Scientist: The target is a phage ABA sandwich domain-containing protein from an unclassified Novosphingobium, possibly just one domain of it: MSDTRQALEEAFKAIYPEPSREWETWDGARIAEQREEDKASFMRWNDWRICKEARFRRFLDAEAWTDAAMCLVPESHRIVTLTEHVDRGGWYVKLAVHSPHKALPAVEAPTLALALAQACLKARENGDG

The starting antibody Fv, numbered sequentially along each chain, is: VH: QVQLLESGAVLARPGTSVKISCKASGFSITFKIMHWVKQRPGQGLEWIGGNDPLTGYTMYDPKFQGRVTITADTSTSTVFMELSSLRSEDTAVYYCARSRRNQFKYWGQGTLVTVSS VL: DIQMTQSPSSLSASVGDRVTITCKASQDIFGNLSWYQQKPEKAPKSLIYYANNLVDGVPSRFSGSGSGTDYTLTISSLQPEDFATYYCLQNDDSVKTFGGGTKVEIK

Backbone model:
Amino acid sequence: MSDTRQALEEAFKAIYPEPSREWETWDGARIAEQREEDKASFMRWNDWRICKEARFRRFLDAEAWTDAAMCLVPESHRIVTLTEHVDRGGWYVKLAVHSPHKALPAVEAPTLALALAQACLKARENGDG
Amino acid sequence: QVQLLESGAVLARPGTSVKISCKASGFSITFKIMHWVKQRPGQGLEWIGGNDPLTGYTMYDPKFQGRVTITADTSTSTVFMELSSLRSEDTAVYYCARSRRNQFKYWGQGTLVTVSS
Amino acid sequence: DIQMTQSPSSLSASVGDRVTITCKASQDIFGNLSWYQQKPEKAPKSLIYYANNLVDGVPSRFSGSGSGTDYTLTISSLQPEDFATYYCLQNDDSVKTFGGGTKVEIK
Repeated sequence: MSDTRQALEEAFKAIYPEPSREWETWDGARIAEQREEDKASFMRWNDWRICKEARFRRFLDAEAWTDAAMCLVPESHRIVTLTEHVDRGGWYVKLAVHSPHKALPAVEAPTLALALAQACLKARENGDG
Repeated sequence: QVQLLESGAVLARPGTSVKISCKASGFSITFKIMHWVKQRPGQGLEWIGGNDPLTGYTMYDPKFQGRVTITADTSTSTVFMELSSLRSEDTAVYYCARSRRNQFKYWGQGTLVTVSS
Repeated sequence: DIQMTQSPSSLSASVGDRVTITCKASQDIFGNLSWYQQKPEKAPKSLIYYANNLVDGVPSRFSGSGSGTDYTLTISSLQPEDFATYYCLQNDDSVKTFGGGTKVEIK
């Protein structure tokens, strides 16, 4: 995958997938109060996700690739290493978990935005079947 | 289920090239760094390199730089390793592996490459 | 490149023994170390990740410990099926490095 916009979009979808609409498939045996609370929780989560996606897409539309990639960094993590390899090209990035503090493996990529995107995917551990 | 299936054993002459494949099923390779590992008969494991289809970036151990090319085809979910200018020291089993949670969680069955005159 | 020194290269032990295998990195790898078991003519199998996390389905007699440059795999009570070669892998750096391996033979 060589298109930076497409790679960032794919990373966003993998990290922040659209949530299930379980209440639309419920059988009639469920309690009305429980169904309404589940719907309310989904609506709050979905509003938060839509706002986050909107910020991300404004950066993509502006071709601000690094700013878009920064939107992918989880609140539970921080960037602890960010290095450009001047001689061979590319960027080296490490994230760490805030609590408990735990440095994660390095990721290298041709650009900082792509290195951040892959590092965020590794932090999320998604993609298994 | 996640599965990595490598191509069959190869008998090759010194100075030629070989290209072996690793077909992935049960996941998209787009988001996964795919690795190749060498093991000579009776010897330990040796990391060759890894390819990241998302970023287009490939990393190699310096010992293999210049003779090895690792590529991926996401449309067929297949990773390739090409080794050129074959020598007797290249006789080995070659594994593909997939990273997950800071480990090589999934491995291919291994491809024996035999280089003989 | 990060050098990994694994010791011992081989050992013999009896069923029920406590077995300890060590890996030393040439620099801090921040716990980014995994352990693998390999039986003859088989692909390696992951045992431990992040230095001390047991992979699902691996028997609890296996454990990992360590930090910084020094890491240890322990088998608390060796079983006949644990005859194998064990490898550590540093995966902190973008260039990965295996330890030299430890062959465990059961007496």

Colleague: None of these binders has been made or tested, so every structure and binding effect is a prediction.

Scientist: What does light-chain Tyr50 to Phe do? The tyrosine rests against target Lys102.

Colleague: Predicted affinity is about the same, so the starting sequence remains the working design. Phe keeps that contact, suggesting the hydroxyl adds little. Elsewhere, heavy-chain Arg100 stops packing against target Asp128.

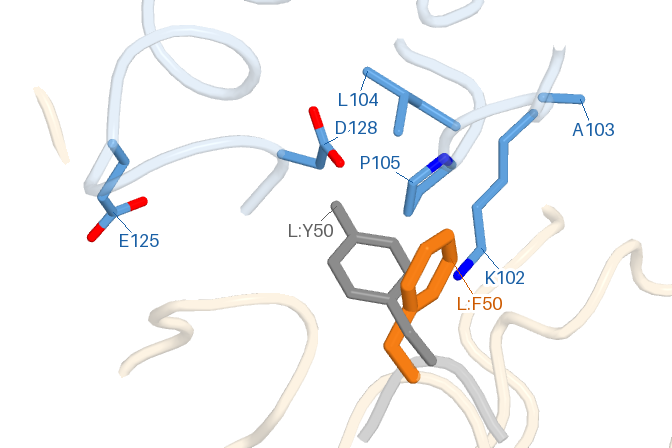
Light-chain Tyr50 to Phe, with the old side chain gray, the new one orange and target residues, including Lys102, blue. Dashes in these pictures mark polar contacts in a single prediction; some don't hold up in repeat predictions, and the text doesn't count them.

Scientist: Light-chain Ser94 hydrogen-bonds to target Glu108. What about Ser94 to Val?

Colleague: There is no real predicted change, and Ser stays. Val lies against target Ala106, Val107 and Glu108, so broader packing may offset the missing hydrogen bond.

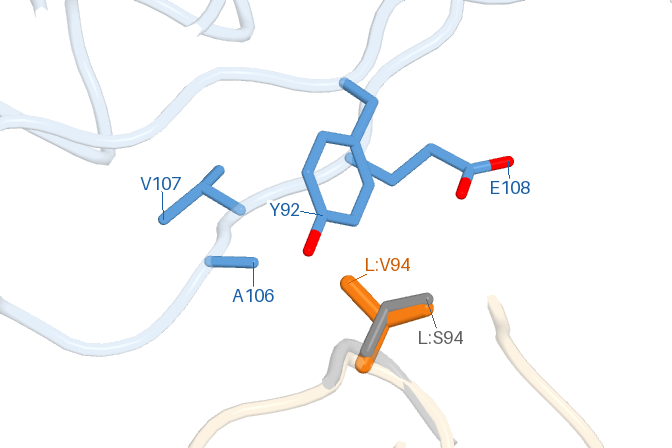
Light-chain Ser94 to Val beside target Ala106, Val107 and Glu108.

Scientist: And heavy-chain Thr55 to Asp, where the threonine touches target Ala109 and Leu114?

Colleague: That brings a large predicted loss and is dropped. No reliable binding arrangement emerges. A carboxylate probably pays heavily for shedding water beside those nonpolar side chains.

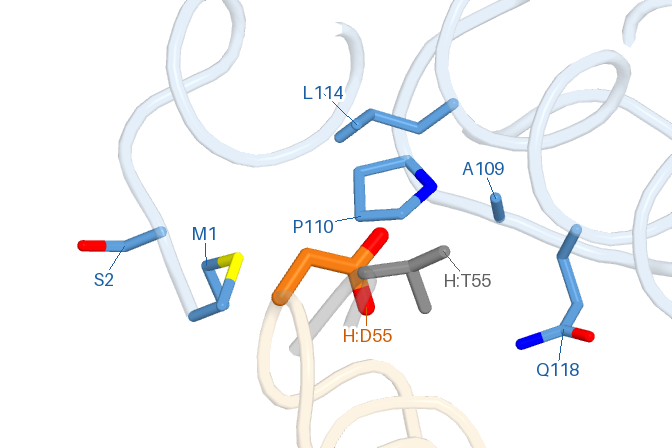
Heavy-chain Thr55 to Asp, overlaid on the earlier pose near target Ala109 and Leu114.

Scientist: How about heavy-chain Asn102 to Arg together with light-chain Phe30 to Tyr?

Colleague: Asn102 grazes target Pro105, and Phe30 sits on target Ala103. With both mutations, predicted affinity is lower, so neither is kept. Arg hydrogen-bonds to the target's Ala103 backbone and meets its Leu104, but Tyr only brushes target Lys94 and Ala103. Heavy-chain Arg100 again stops packing on target Asp128. Looser packing at light-chain 30 could be the cost, though the effects can't be separated.

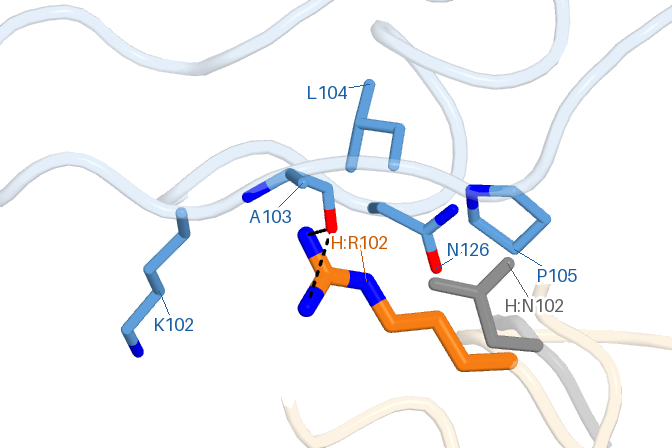
Heavy-chain Asn102 to Arg near target Ala103, Leu104 and Pro105.

Scientist: Heavy-chain Leu54 lies against target Ala7 and Gln118. What happens with Leu54 to Asn?

Colleague: Predicted affinity is much lower, and Leu stays. The variant can't be placed on the target with confidence. Asn is similar in size but polar, so this helical surface seems to need a hydrophobic partner.

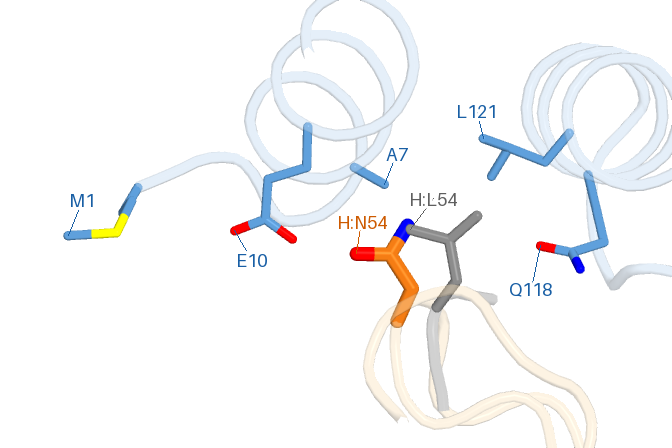
Heavy-chain Leu54 to Asn near target Ala7, Glu10 and Gln118.

Scientist: Suppose heavy-chain Leu54 to Asn comes with heavy-chain Tyr57 to Lys and light-chain Lys96 to Tyr?

Colleague: Leu54 has the contacts just described. Tyr57 hydrogen-bonds to target Glu108 and covers target residues Glu108 through Pro110, while Lys96 skims target Ala106. The result is a large predicted loss, and all three are discarded. The binding geometry is again uncertain. Asn54 alone does similar damage, so we learn little about the other two.

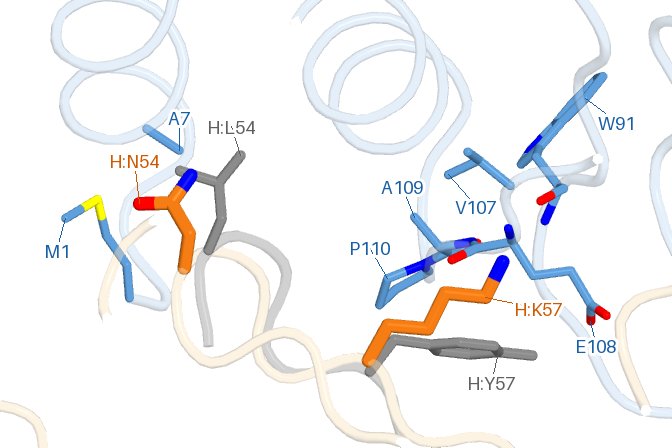
Heavy-chain Leu54 to Asn and Tyr57 to Lys, overlaid on the earlier pose near target Ala7, Glu108 and Pro110.

Scientist: What about heavy-chain Asn102 to Gln, given the asparagine's glancing contact with target Pro105?

Colleague: Predicted affinity hardly moves, and the working design keeps Asn. The longer Gln settles against target Pro105, and heavy-chain Arg100 gains a hydrogen bond to the target's Asn126 backbone. Those additions are apparently too modest to matter.

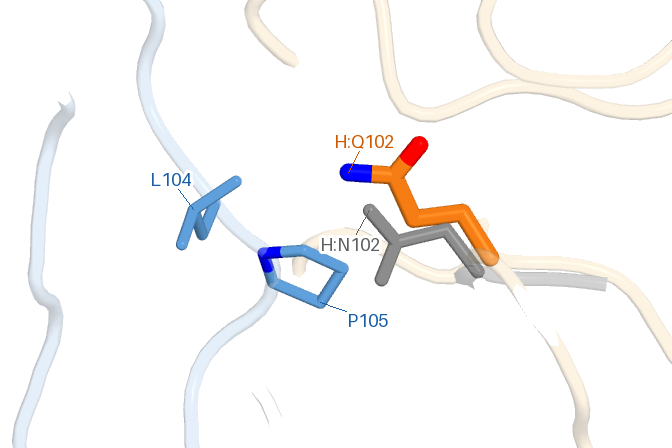
Heavy-chain Asn102 to Gln beside target Leu104 and Pro105.

Scientist: Light-chain Asp92 forms a salt bridge with target Lys94 and a backbone-to-backbone hydrogen bond with target Ala106. How does Asp92 to Pro fare?

Colleague: It gives a predicted loss and is set aside. The antibody binds in a different pose, with Pro just grazing target Glu75. Proline has neither a charge nor a backbone NH, and it restricts the loop's shape, which probably undermines the original anchoring.

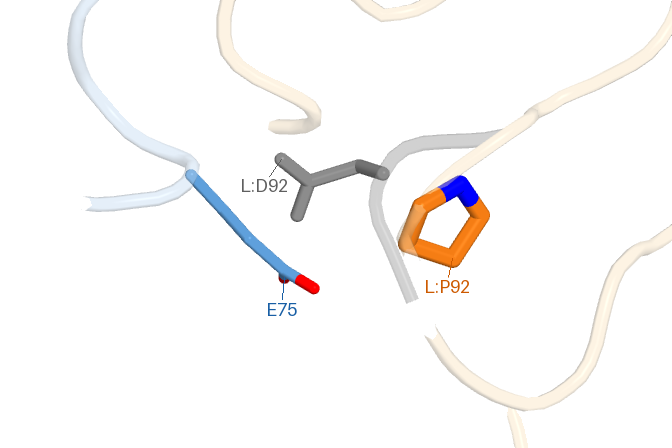
Light-chain Asp92 to Pro near target Glu75, with the old binder overlaid on the new pose.

Scientist: And heavy-chain Phe31 to Leu? The ring contacts target Glu10, Ala14 and Leu121.

Colleague: Predicted affinity is higher, and this becomes the working design. Leu keeps the contacts with target Glu10 and Leu121, and its backbone hydrogen-bonds to target Gln118. Heavy-chain Leu54 also reaches target Ala117. A smaller hydrophobic side chain may let the loop sit closer to the helices.

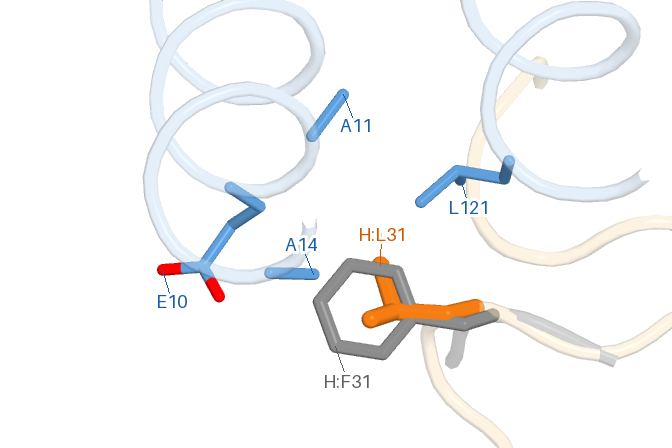
Heavy-chain Phe31 to Leu among target Glu10, Ala14 and Leu121.

Scientist: What comes of combining heavy-chain Ile33 to Thr, heavy-chain Thr55 to Ile and light-chain Tyr50 to Phe?

Colleague: On the target, Ile33 touches Gln118 and Lys122, Thr55 touches Ala109 and Leu114, and Tyr50 touches Lys102 and now Leu104. Together the mutations give a predicted gain, and all are carried forward.

Thr33 hydrogen-bonds to target Lys122, which also forms a salt bridge with heavy-chain Asp52. Ile55 adds target Gln118 to its contacts, and Phe50 adds target Asn126. Heavy-chain Leu31 gives up its target Glu10 contact and its hydrogen bond, while heavy-chain Leu54 trades target Ala117 for Glu10. Polar partners for the lysine and more hydrophobic bulk at 55 are plausible reasons, but no single mutation can take the credit.

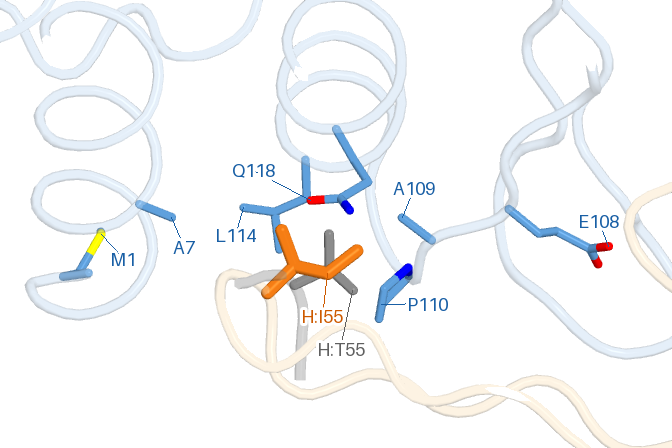
Heavy-chain Thr55 to Ile beside target Ala109, Leu114 and Gln118.

Scientist: Light-chain Phe30 rests on target Ala103, while light-chain Asn32 hydrogen-bonds to that residue's backbone and touches target Pro105. What about Phe30 to Met with Asn32 to Leu?

Colleague: Predicted affinity is far lower, so both are rejected. There is no dependable pose to inspect. Leu can't supply the side-chain hydrogen bond, which may matter, though Met could contribute too.

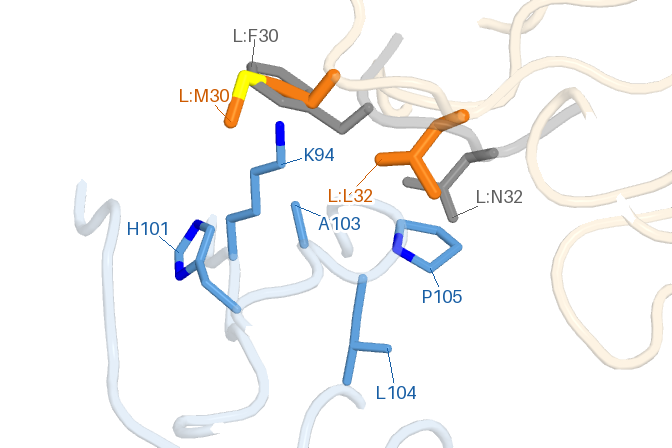
Light-chain Asn32 to Leu and Phe30 to Met near target Ala103 and Pro105.

Scientist: And light-chain Phe30 to His alone, at that same contact with target Ala103?

Colleague: Predicted affinity is essentially level, and Phe stays. His keeps the contact, and light-chain Asp93 regains a hydrogen bond to target Tyr92 seen in the starting design. A smaller, more polar ring seems adequate here.

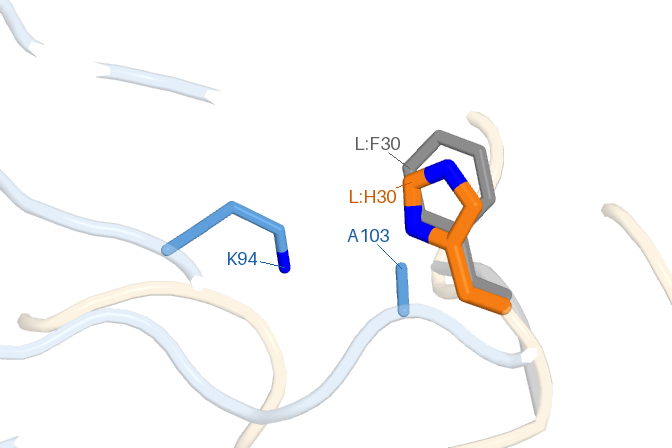
Light-chain Phe30 to His near target Lys94 and Ala103.

Scientist: How does heavy-chain Leu31 to Asn do alongside light-chain Asn32 to Asp?

Colleague: Leu31 sits against target Leu121, and Asn32 bonds to the target's Ala103 backbone and touches its Pro105. A large predicted loss follows, and the working design stands. The complex is too uncertain to read contacts from. Asn31 would weaken a hydrophobic contact, and charged Asp32 couldn't donate a hydrogen bond to a backbone carbonyl. Either might be responsible.

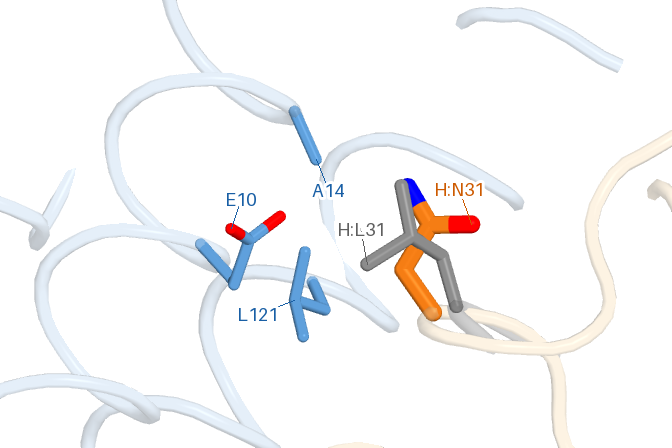
Heavy-chain Leu31 to Asn near target Glu10, Ala14 and Leu121.

Scientist: What about heavy-chain Lys32 to His with light-chain Asn32 to Leu? The lysine only brushes target Glu125, and the asparagine holds target Ala103 and Pro105.

Colleague: Here predicted affinity is much lower, and neither is adopted. No trustworthy pose appears. Every variant replacing light-chain Asn32 fares this way, which points to its hydrogen bond, although each also carries another mutation.

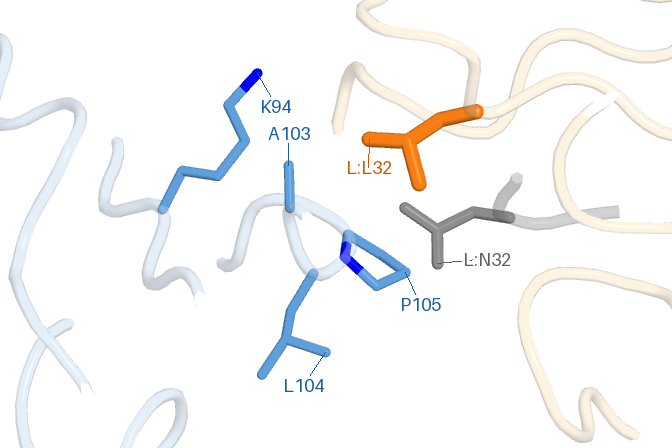
Light-chain Asn32 to Leu near target Ala103, Leu104 and Pro105.

Scientist: And Ser99 to Glu with Asn102 to Tyr, both in the heavy chain?

Colleague: Ser99 hardly reaches target Glu125, and Asn102 now hydrogen-bonds through its backbone to target Asn126. The pair yields a predicted gain and joins the working design.

Glu99 forms a salt bridge with target Lys122. Tyr102 nestles among target Leu104, Pro105, Lys122 and Asn126, hydrogen-bonding to the target backbone at Lys122 and Ala123. Light-chain Asn32 and the backbone of light-chain Phe30 gain hydrogen bonds to target Lys102, and light-chain Asn91 meets target Pro105. Heavy-chain Asp52 loses its salt bridge and its hydrogen bond to target Gln118. Glu seems to take over the charge pairing while Tyr fills the space between strand and helix, but their shares are unknown.

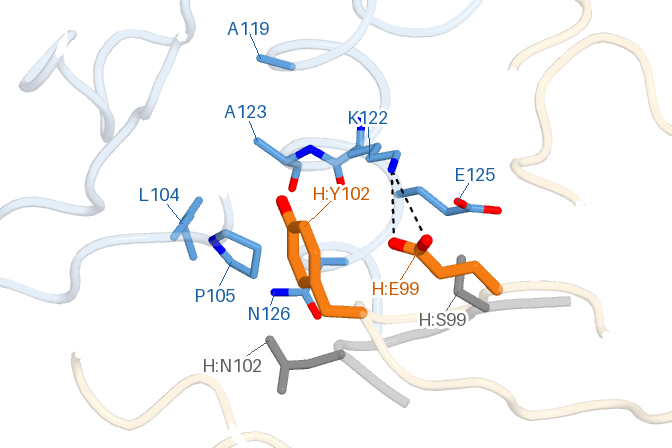
Heavy-chain Asn102 to Tyr and Ser99 to Glu near target Leu104, Pro105, Lys122 and Asn126.

Scientist: What happens with heavy-chain Ile55 to Asp, heavy-chain Arg101 to Asn and light-chain Phe50 to Tyr?

Colleague: Ile55 contacts target Leu114 and Gln118, and Arg101 lies on target Gly129, hydrogen-bonding to its backbone. Phe50 spans target Lys102, Leu104, Pro105 and Asn126. Predicted affinity is lower, so none is retained.

Asp55 keeps only target Leu114, and Asn101 shifts to target Asn126. Tyr50 touches target Lys102 and bonds to the target's Ala103 backbone. Heavy-chain Thr33 gains a hydrogen bond to target Gln118, but the light-chain hydrogen bonds to target Lys102 vanish, as does heavy-chain Leu54's contact with target Glu10. Asp55 is the likeliest cause, given its earlier effect alone, though the others may contribute.

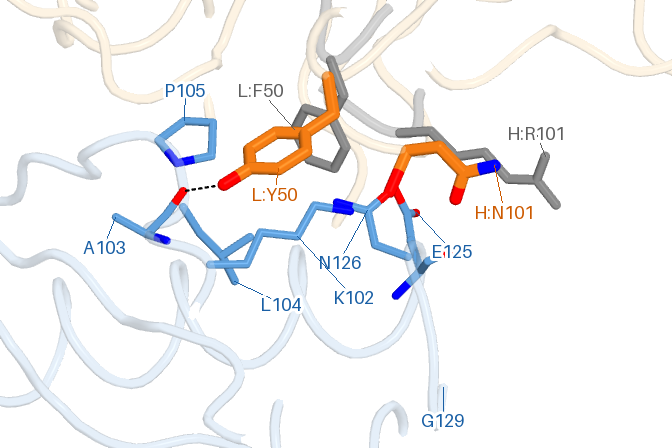
Light-chain Phe50 to Tyr and heavy-chain Arg101 to Asn near target Lys102, Ala103, Asn126 and Gly129.

Scientist: Which design is best overall?

Colleague: The working design, with heavy-chain Leu31, Thr33, Ile55, Glu99 and Tyr102, plus light-chain Phe50. Its predicted affinity is much higher than at the start, and its interface is modelled confidently: VH: QVQLLESGAVLARPGTSVKISCKASGFSITLKTMHWVKQRPGQGLEWIGGNDPLIGYTMYDPKFQGRVTITADTSTSTVFMELSSLRSEDTAVYYCARERRYQFKYWGQGTLVTVSS VL: DIQMTQSPSSLSASVGDRVTITCKASQDIFGNLSWYQQKPEKAPKSLIYFANNLVDGVPSRFSGSGSGTDYTLTISSLQPEDFATYYCLQNDDSVKTFGGGTKVEIK

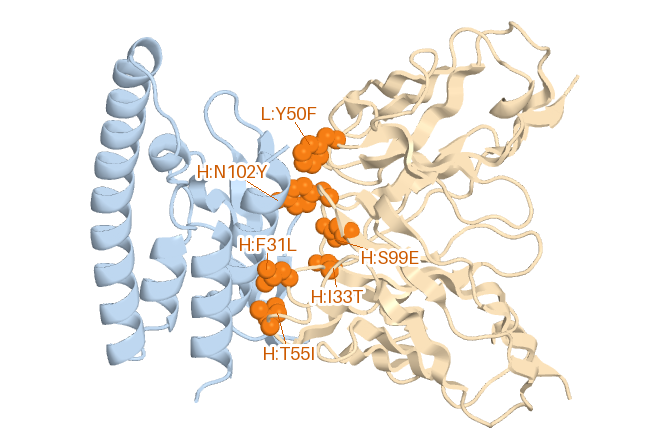
The final complex, with the target pale blue, the binder pale orange and side chains differing from the start as orange spheres.

Scientist: So what does this target want from a binder?

Colleague: The predictions favor hydrophobic heavy-chain side chains against its helices: Leu31 on target Leu121, Leu54 on target Ala7 and Ile55 on target Leu114. They also favor polar partners for target Lys122, here heavy-chain Thr33 and Glu99, with heavy-chain Tyr102 bridging strand and helix, though these arrive in combinations. Heavy-chain Tyr57 covers target Glu108 through Pro110, but is never varied alone.

In the light chain, they favor keeping Asn32 to hydrogen-bond with the target's Ala103 backbone, and Asp92 to hold target Lys94 and Ala106. There is some latitude, with Phe or His at 30, Phe or Tyr at 50, and Ser or Val at 94. They argue against Asn at heavy-chain 54, Asp at heavy-chain 55, Pro at light-chain 92 and, less conclusively, replacing light-chain Asn32.